# Side-chain replacements in a nanobody against a DUF1033 protein

The target was a DUF1033 domain-containing protein from Bacillales.

Target sequence: MFEIIYMKADYEPWWQFEGWEQHIIEKHSFENEAEAQSYLEGKLAELRDKFPKEKRKHDKYWAFWSEKEQCFCESCDDDLQIYHGLIWSFR

Starting nanobody, numbered sequentially along the chain: QLQLVESGGGLVQAGGSLRLSCTASGSFYYIGWFRQGPGKEREFVAVIRRSDGSIRYVDSVKGRFTISRDNAKNTLYLQMNSLKSEDTAVYYCAADSSRDQDSLLYWGKGTRVTVSS

The two are predicted to dock like this:
Amino acid sequence: MFEIIYMKADYEPWWQFEGWEQHIIEKHSFENEAEAQSYLEGKLAELRDKFPKEKRKHDKYWAFWSEKEQCFCESCDDDLQIYHGLIWSFR
Amino acid sequence: QLQLVESGGGLVQAGGSLRLSCTASGSFYYIGWFRQGPGKEREFVAVIRRSDGSIRYVDSVKGRFTISRDNAKNTLYLQMNSLKSEDTAVYYCAADSSRDQDSLLYWGKGTRVTVSS
């Protein structure tokens, strides 16, 4: 089973901190890898159109962001970057 | 430039405990532990987020290891309980001290942990 996960958090999706699932916005499951890949490519194109910054890690994680989308963190006395994450998962 | 100094490594019998420390010279967004066993590649152990204290462990240490911080001393701890021979490794402290998203991690020199049967 292939899953494409879209999440939004103040950290990159590859960190996978405990509770990260609470930040999932969309999850789509596919039995067929070609269908999952087609969906992923469509989602990547959408996010690339919306966000100027992108990074990929470990062949399965993407992070997209705009420096305009940040939130203040009092405990770190600094702004945190908001990331739009995509995850390719095979189970 | 962030400097990290580990301590607390040593020789311990299986089933025993050790507490590792890592003192950071500055601020960071994420700080954690990695290890490299004999003949193995370096592997992730645990990480804690500065902002909200969120934690992640590798599955093999869950329930046995506890990561924590002393903010006043800018020190990270790894409490290792129920140690196994498979936990034998050089343990490294690592941190991300910048908003640069290109995976700039600062590393300590490591502290050796040997678990004897």

All structures and outcomes here were computed, not measured in an experiment.

## 1. S103→R

With S103→R introduced, the predicted verdict was weaker binding. Binder S103 had no consistent contact with the target, and the arginine candidate could not be placed reliably, so the contacts offered no explanation. The starting design remained the baseline.

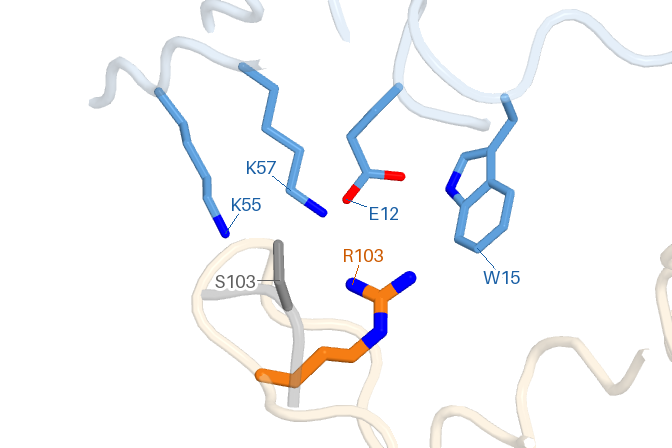
S103→R laid onto the earlier pose, with the old side chain gray, the new one orange, and target E12, W15, K55 and K57 blue. In every panel, a dashed line is a polar contact in that particular model; the text counts only contacts that most of the models share.

## 2. I55→L and R99→N

The binder bearing I55→L and R99→N was predicted to engage the target about as tightly as the baseline. Leucine preserved the main-chain hydrogen bond between position 55 and target E18, while asparagine, like arginine, bonded to the backbone of target D79. Neither bond appeared to require the original side chain. The baseline stood.

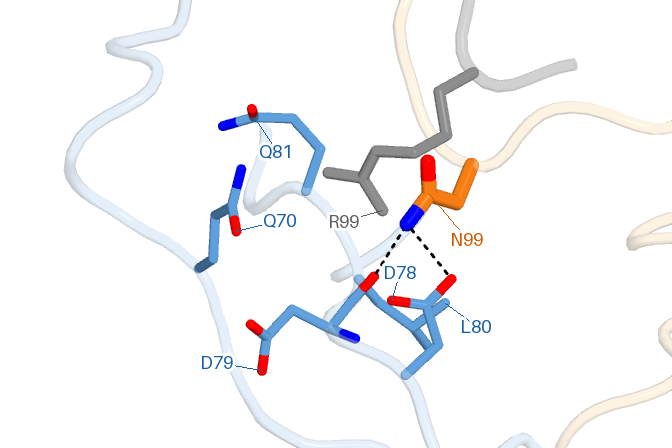
R99→N with target Q70, D78, D79, L80 and Q81.

## 3. R56→Y and Q101→G

Predicted binding, given R56→Y and Q101→G, stayed roughly level. Binder R56 had hydrogen-bonded to the backbone of target W15 and rested against Q16 and F17; tyrosine kept only the F17 contact. Binder Q101 had grazed target E12 and Y83, whereas glycine bonded to Y83 through its backbone.

Elsewhere, binder R99 traded its bond to target D79 for a salt bridge with D78, and binder D96 approached the like-charged target E12. Gains and losses may have cancelled, and neither replacement was kept.

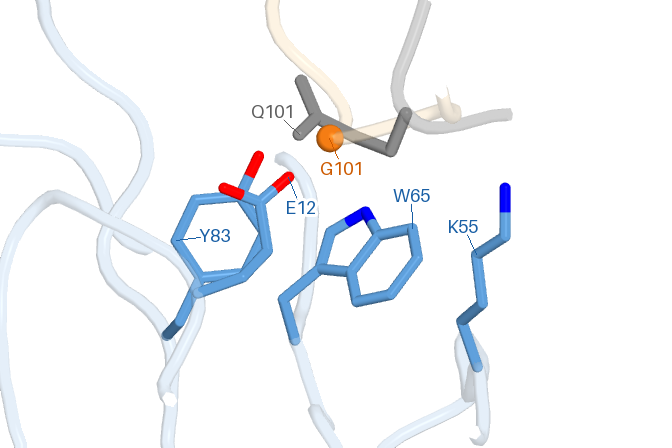
Q101→G with target E12, K55, W65 and Y83.

## 4. I55→E, R56→Y and Q101→G

When I55→E, R56→Y and Q101→G were introduced, modelled binding was impaired. No dependable pose emerged. This candidate differed from the previous one only by I55→E, which implicated the glutamate. Binder I55 had paired backbones with target E18, so an acid here plausibly met charge repulsion. The baseline was unchanged.

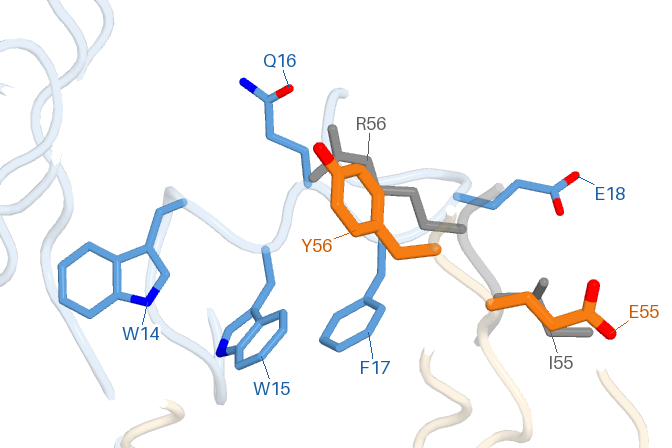
R56→Y and I55→E with target W14, W15, Q16, F17 and E18.

## 5. D102→G

The candidate carrying D102→G was expected to bind about as well as the baseline. Aspartate had only brushed target K55, and glycine made similarly faint contact with target E12 and Y83. The side chain seemed to contribute little in this design, and the replacement was not adopted.

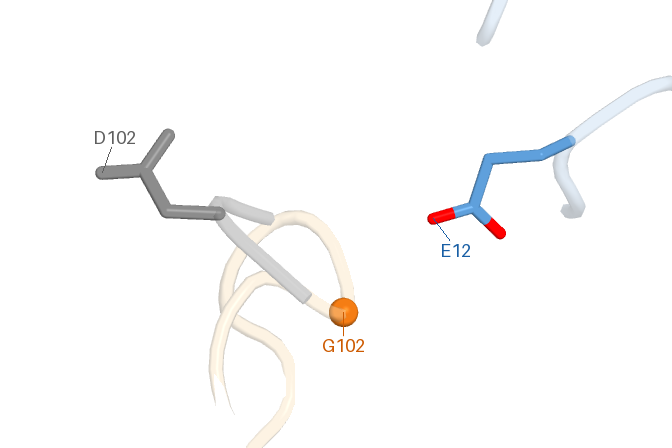
D102→G with target E12, the old binder laid onto the new pose.

## 6. Y30→R and S98→Y

Computed binding rose with Y30→R and S98→Y. Binder Y30 had lain against target Y11, W15 and F17 and hydrogen-bonded to E12; arginine retained just the W15 and F17 contacts. Position 98 had no stable partner before or after.

Salt bridges formed elsewhere, from binder R99 to target D78 and from binder D102 to target K55, although binder R50 lost its packing against target C76. The benefit may therefore have been indirect, and could not be assigned to either replacement. Both entered the baseline.

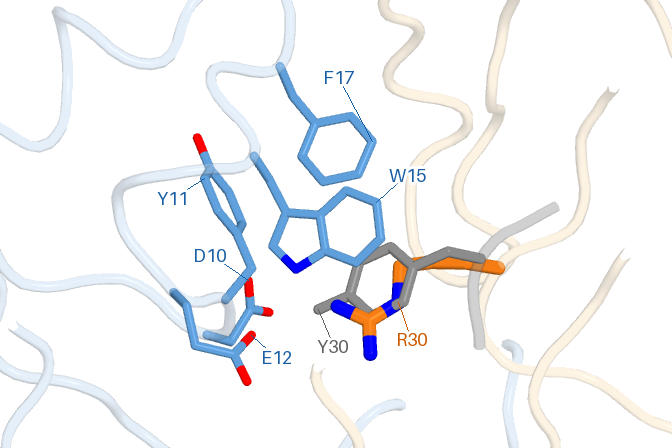
Y30→R with target D10, Y11, E12, W15 and F17.

## 7. R49→M

With R49→M, the prediction was a severe loss of binding. Binder R49 had formed a salt bridge with target D10, bonded to its backbone, and leaned on target Y11 and F17. Methionine offers a long nonpolar chain but lacks arginine's charge and hydrogen-bond donors, which may explain why no trustworthy pose was found. Arginine stayed.

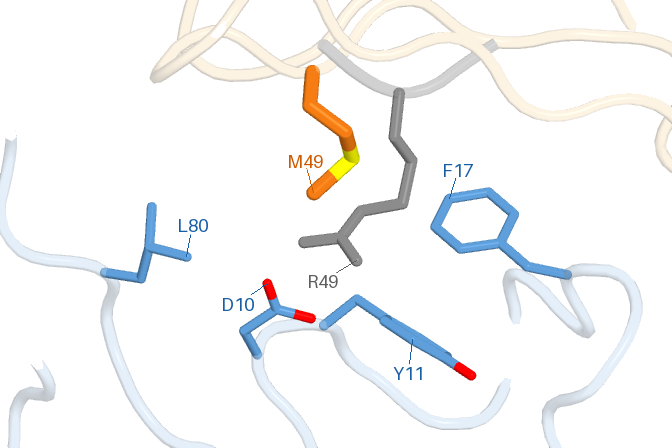
R49→M with target D10, Y11, F17 and L80.

## 8. D102→S

The binder bearing D102→S was predicted to hold the target less tightly than the baseline. By now, binder D102 contacted target W14, formed a salt bridge with K55, and bonded through its backbone to K57. The serine candidate's placement was uncertain, and it was dropped.

Removing this aspartate had been harmless in candidate 5, before the salt bridge existed. Its value probably depended on the surrounding design, though serine and glycine are not equivalent tests.

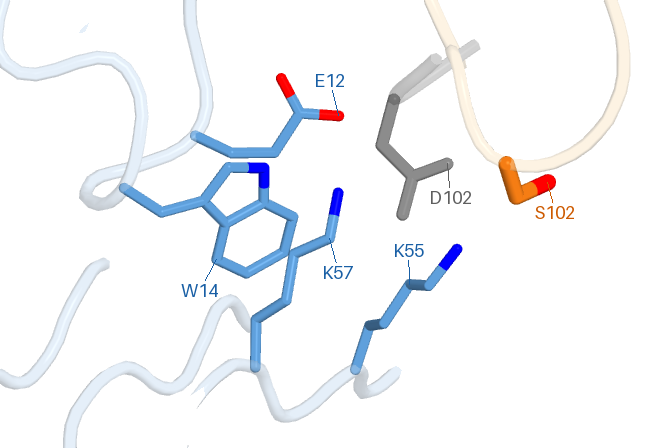
D102→S laid onto the earlier pose, with target E12, W14, K55 and K57.

## 9. Y29→N, R49→L and R56→Y

Modelled binding, given Y29→N, R49→L and R56→Y, dropped sharply. In the baseline, binder Y29 met target D78 and L80, binder R49 held target D10, and binder R56 lay along target W15, Q16 and F17. The candidate gave no reliable pose for comparison. Losing R49 was the likeliest cause in light of candidate 7, but the effects were not separated. None of the replacements was kept.

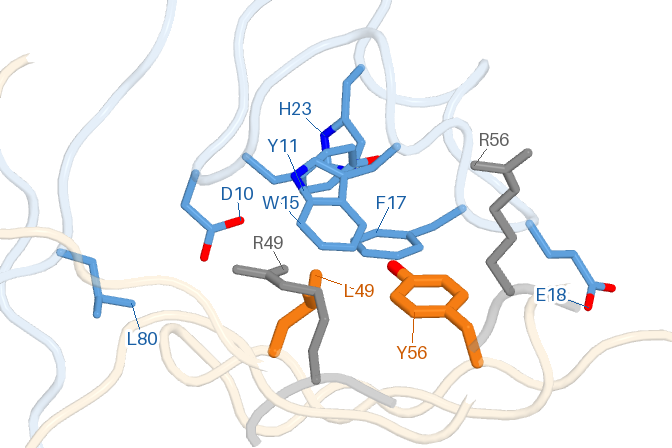
R49→L and R56→Y with target residues including D10, Y11, W15 and F17.

## 10. R30→I, I55→Y and D100→F

Introducing R30→I, I55→Y and D100→F brought a predicted improvement. Isoleucine kept arginine's contacts with target W15 and F17, giving those rings a wholly nonpolar partner. Binder Y55 preserved the backbone bond to target E18 and added packing against it. Position 100 remained marginal, skimming target E67 instead of E12 and Y83.

The pose also shifted. Binder F34 reached target W15, and binder S103 bonded to target E12 and K55. In exchange, binder R49 lost its bond to the target D10 backbone, binder R56 left target F17, and binder D102 lost its salt bridge. The replacements shared the credit and became part of the baseline.

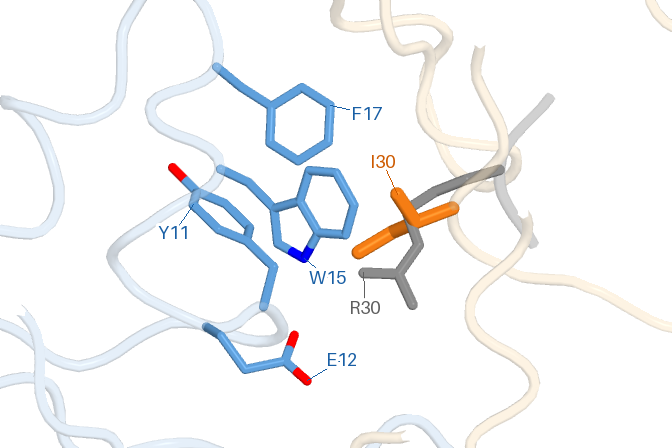
R30→I with target Y11, E12, W15 and F17.

## 11. Y29→N

The candidate with Y29→N was computed to engage the target more tightly than the baseline. Tyrosine had touched target C76 and L80 and hydrogen-bonded to D78. Asparagine stayed against L80 but bonded to both the side chain and backbone of target D10, suggesting that a short amide suited this spot. Binder S51 also gained a bond to target D10, and binder I30 reached target Y11.

The replacement was carried forward. Its presence in candidate 9 showed how a poor combination can contain a change that helps in another setting.

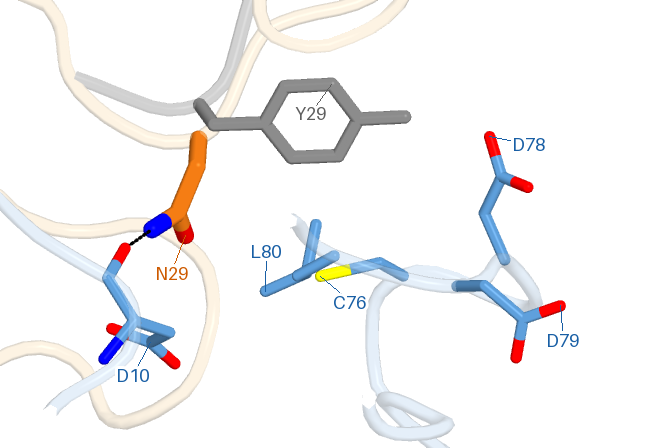
Y29→N with target D10, C76, D78, D79 and L80.

## 12. Q101→L

Predicted binding fell with Q101→L. Both residues bonded through their backbone to target W65 and lay against E67, so the direct contacts did not explain the decline. Binder D96 moved near target E12, a possible source of repulsion, though candidate 3 had tolerated that approach. Glutamine was retained.

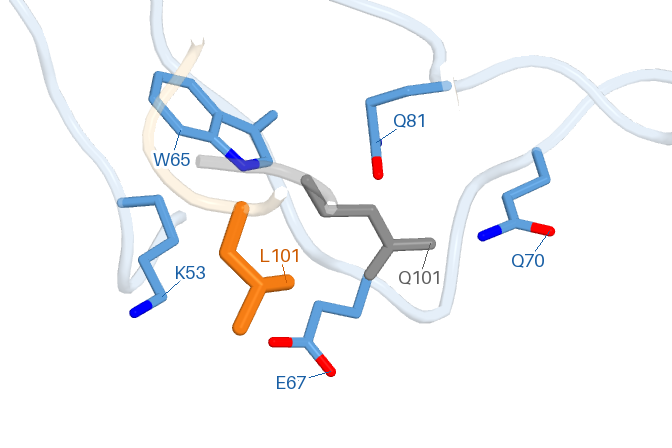
Q101→L with target K53, W65, E67, Q70 and Q81.

## 13. Y98→D and L105→P

Once Y98→D and L105→P were introduced, the computed verdict was much weaker binding. Binder Y98 had come to rest against target D78 and L80, hydrogen-bonding to D78. Aspartate still touched L80 but set a negative charge beside D78. Proline gave up the contact between binder L105 and target W15.

Binder S103 also lost its contacts with target E12 and W65, while binder S27 gained a bond to target D78. Repulsion, lost packing or proline's constrained backbone could each have contributed. The baseline held.

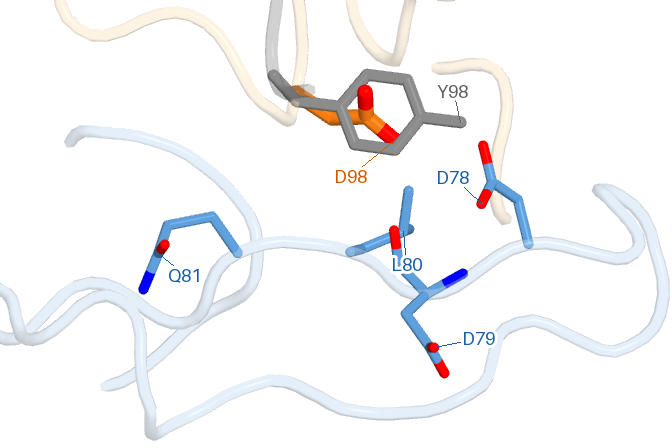
Y98→D with target D78, D79, L80 and Q81.

## 14. I30→Y, S97→A and F100→D

The binder bearing I30→Y, S97→A and F100→D had lower predicted affinity than the baseline. Isoleucine had nestled against target Y11, W15 and F17. Tyrosine lost F17 while adding hydrogen bonds to target E12 and W15. Positions 97 and 100 made no lasting contact in either design.

Binder Y55 lost its hold on target E18, and binder N29 exchanged a bond to target D10 for one to the Q81 backbone. New contacts from binder S27 and F44 evidently did not compensate. The larger ring may have disturbed the fit, but its effect was not isolated. The candidate was set aside.

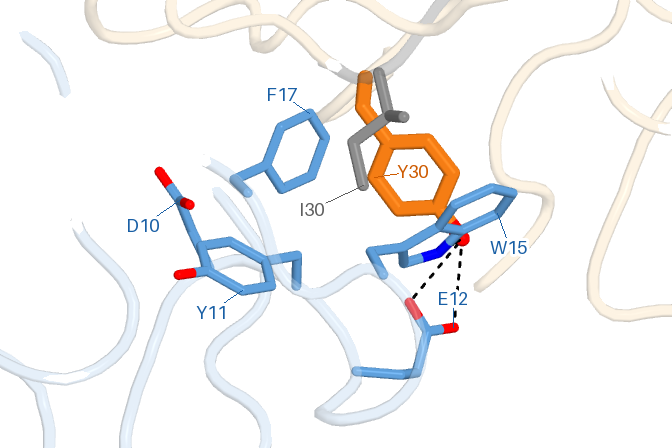
I30→Y with target D10, Y11, E12, W15 and F17.

## 15. S103→D

Given S103→D, modelled binding declined. Serine had hydrogen-bonded to target E12, bonded through its backbone to K55, and touched W65. Aspartate merely rested against K55. Binder F34 and Q101 also lost packing, and binder D96 neared target E12. Exchanging a hydroxyl donor for a negative charge beside a glutamate was probably unfavorable. Serine stayed.

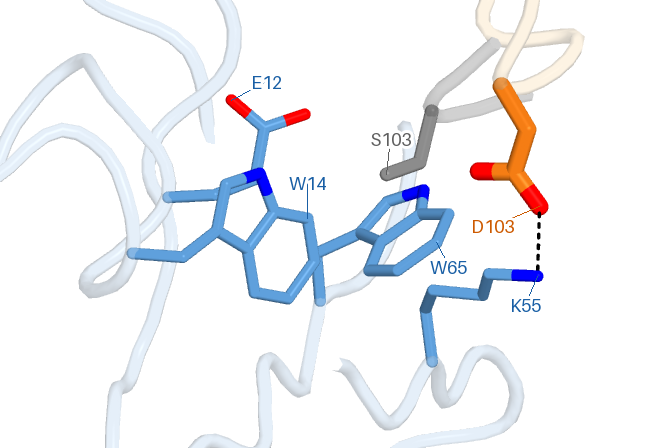
S103→D with target E12, W14, K55 and W65.

## 16. Y98→V

With Y98→V in place, the predicted verdict was stronger binding. Valine gave up tyrosine's hydrogen bond and close packing, only grazing target D78, D79 and L80. Target D78 lost its salt bridge with binder R99 but gained one with binder R50, along with a hydrogen bond from binder S27. The smaller, uncharged side chain may have allowed D78 to take better partners. This candidate became the baseline.

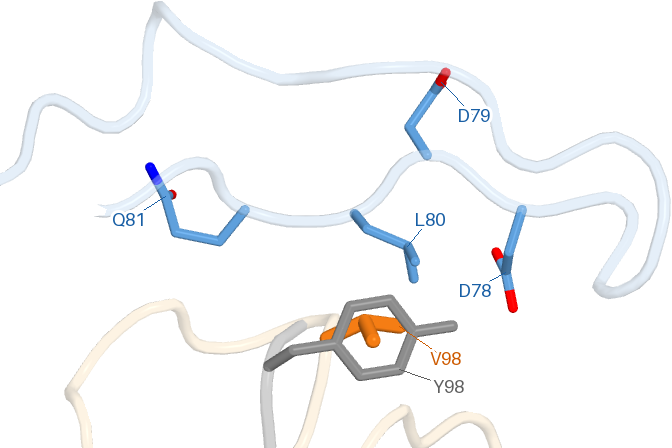
Y98→V with target D78, D79, L80 and Q81.

## 17. S27→R, I48→M and S103→R

The binder carrying S27→R, I48→M and S103→R was predicted to engage the target far less tightly than the baseline. Binder R27 replaced serine's hydrogen bond to target D78 with a salt bridge, while binder R50 lost its own bridge there. Position 48 stayed at the fringe of target F17. Binder R103 formed a salt bridge with target E12 and bonded to Y83, but lost serine's backbone bond to K55. Binder D102 gained a bridge to target K53.

These attractive-looking contacts did not explain so large a loss. S103→R was a suspect, having fared poorly alone in candidate 1. Nothing was carried forward.

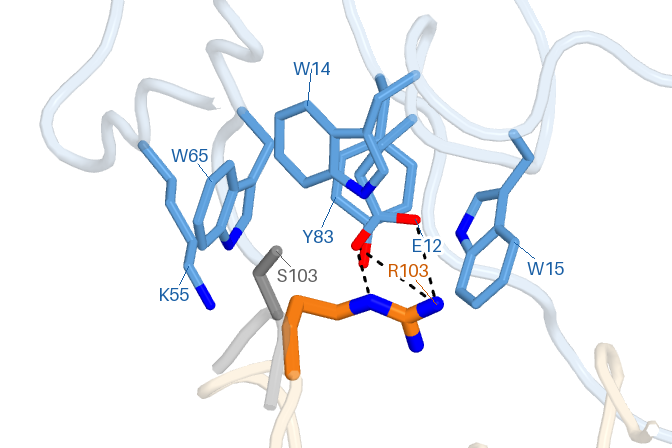
S103→R with target E12, W14, W15, K55, W65 and Y83.

## What the predictions favored

Candidate 16 was the best overall, with far better predicted binding than the start. It carried Y29→N, Y30→I, I55→Y, S98→V and D100→F, and its interface was modelled with confidence.

Final sequence: QLQLVESGGGLVQAGGSLRLSCTASGSFNIIGWFRQGPGKEREFVAVIRRSDGSYRYVDSVKGRFTISRDNAKNTLYLQMNSLKSEDTAVYYCAADSVRFQDSLLYWGKGTRVTVSS

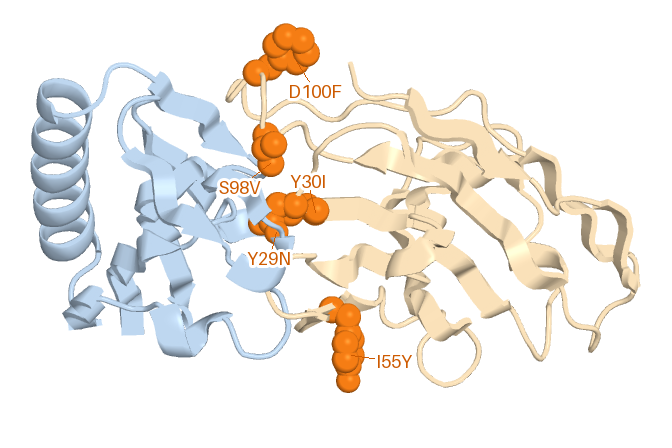
The final complex, with the target pale blue, the binder pale orange, and side chains that differ from the start as orange spheres.

The predictions favored nonpolar cover for the target's aromatic Y11, W15 and F17, supplied by binder I30, F34, F44, V47 and L105. Alongside these, binder Y55 paired backbones with target E18, and binder R56 bonded to the backbone of target W15.

The target's acids were best met by well-placed donors and positive charges. Target D10 took binder R49, N29 and S51, and target D78 took binder R50 and S27, with a small, uncharged residue nearby at 98. Target E12 was best served by serine at binder position 103.

The predictions argued against removing binder R49, placing acids at 55, 103 or probably 98, and using leucine at 101 or arginine at 103. Proline at 105 was also suspect, though tested only in combination. Extra salt bridges did not ensure better predicted binding, so each replacement had to be judged together with the contacts it changed elsewhere.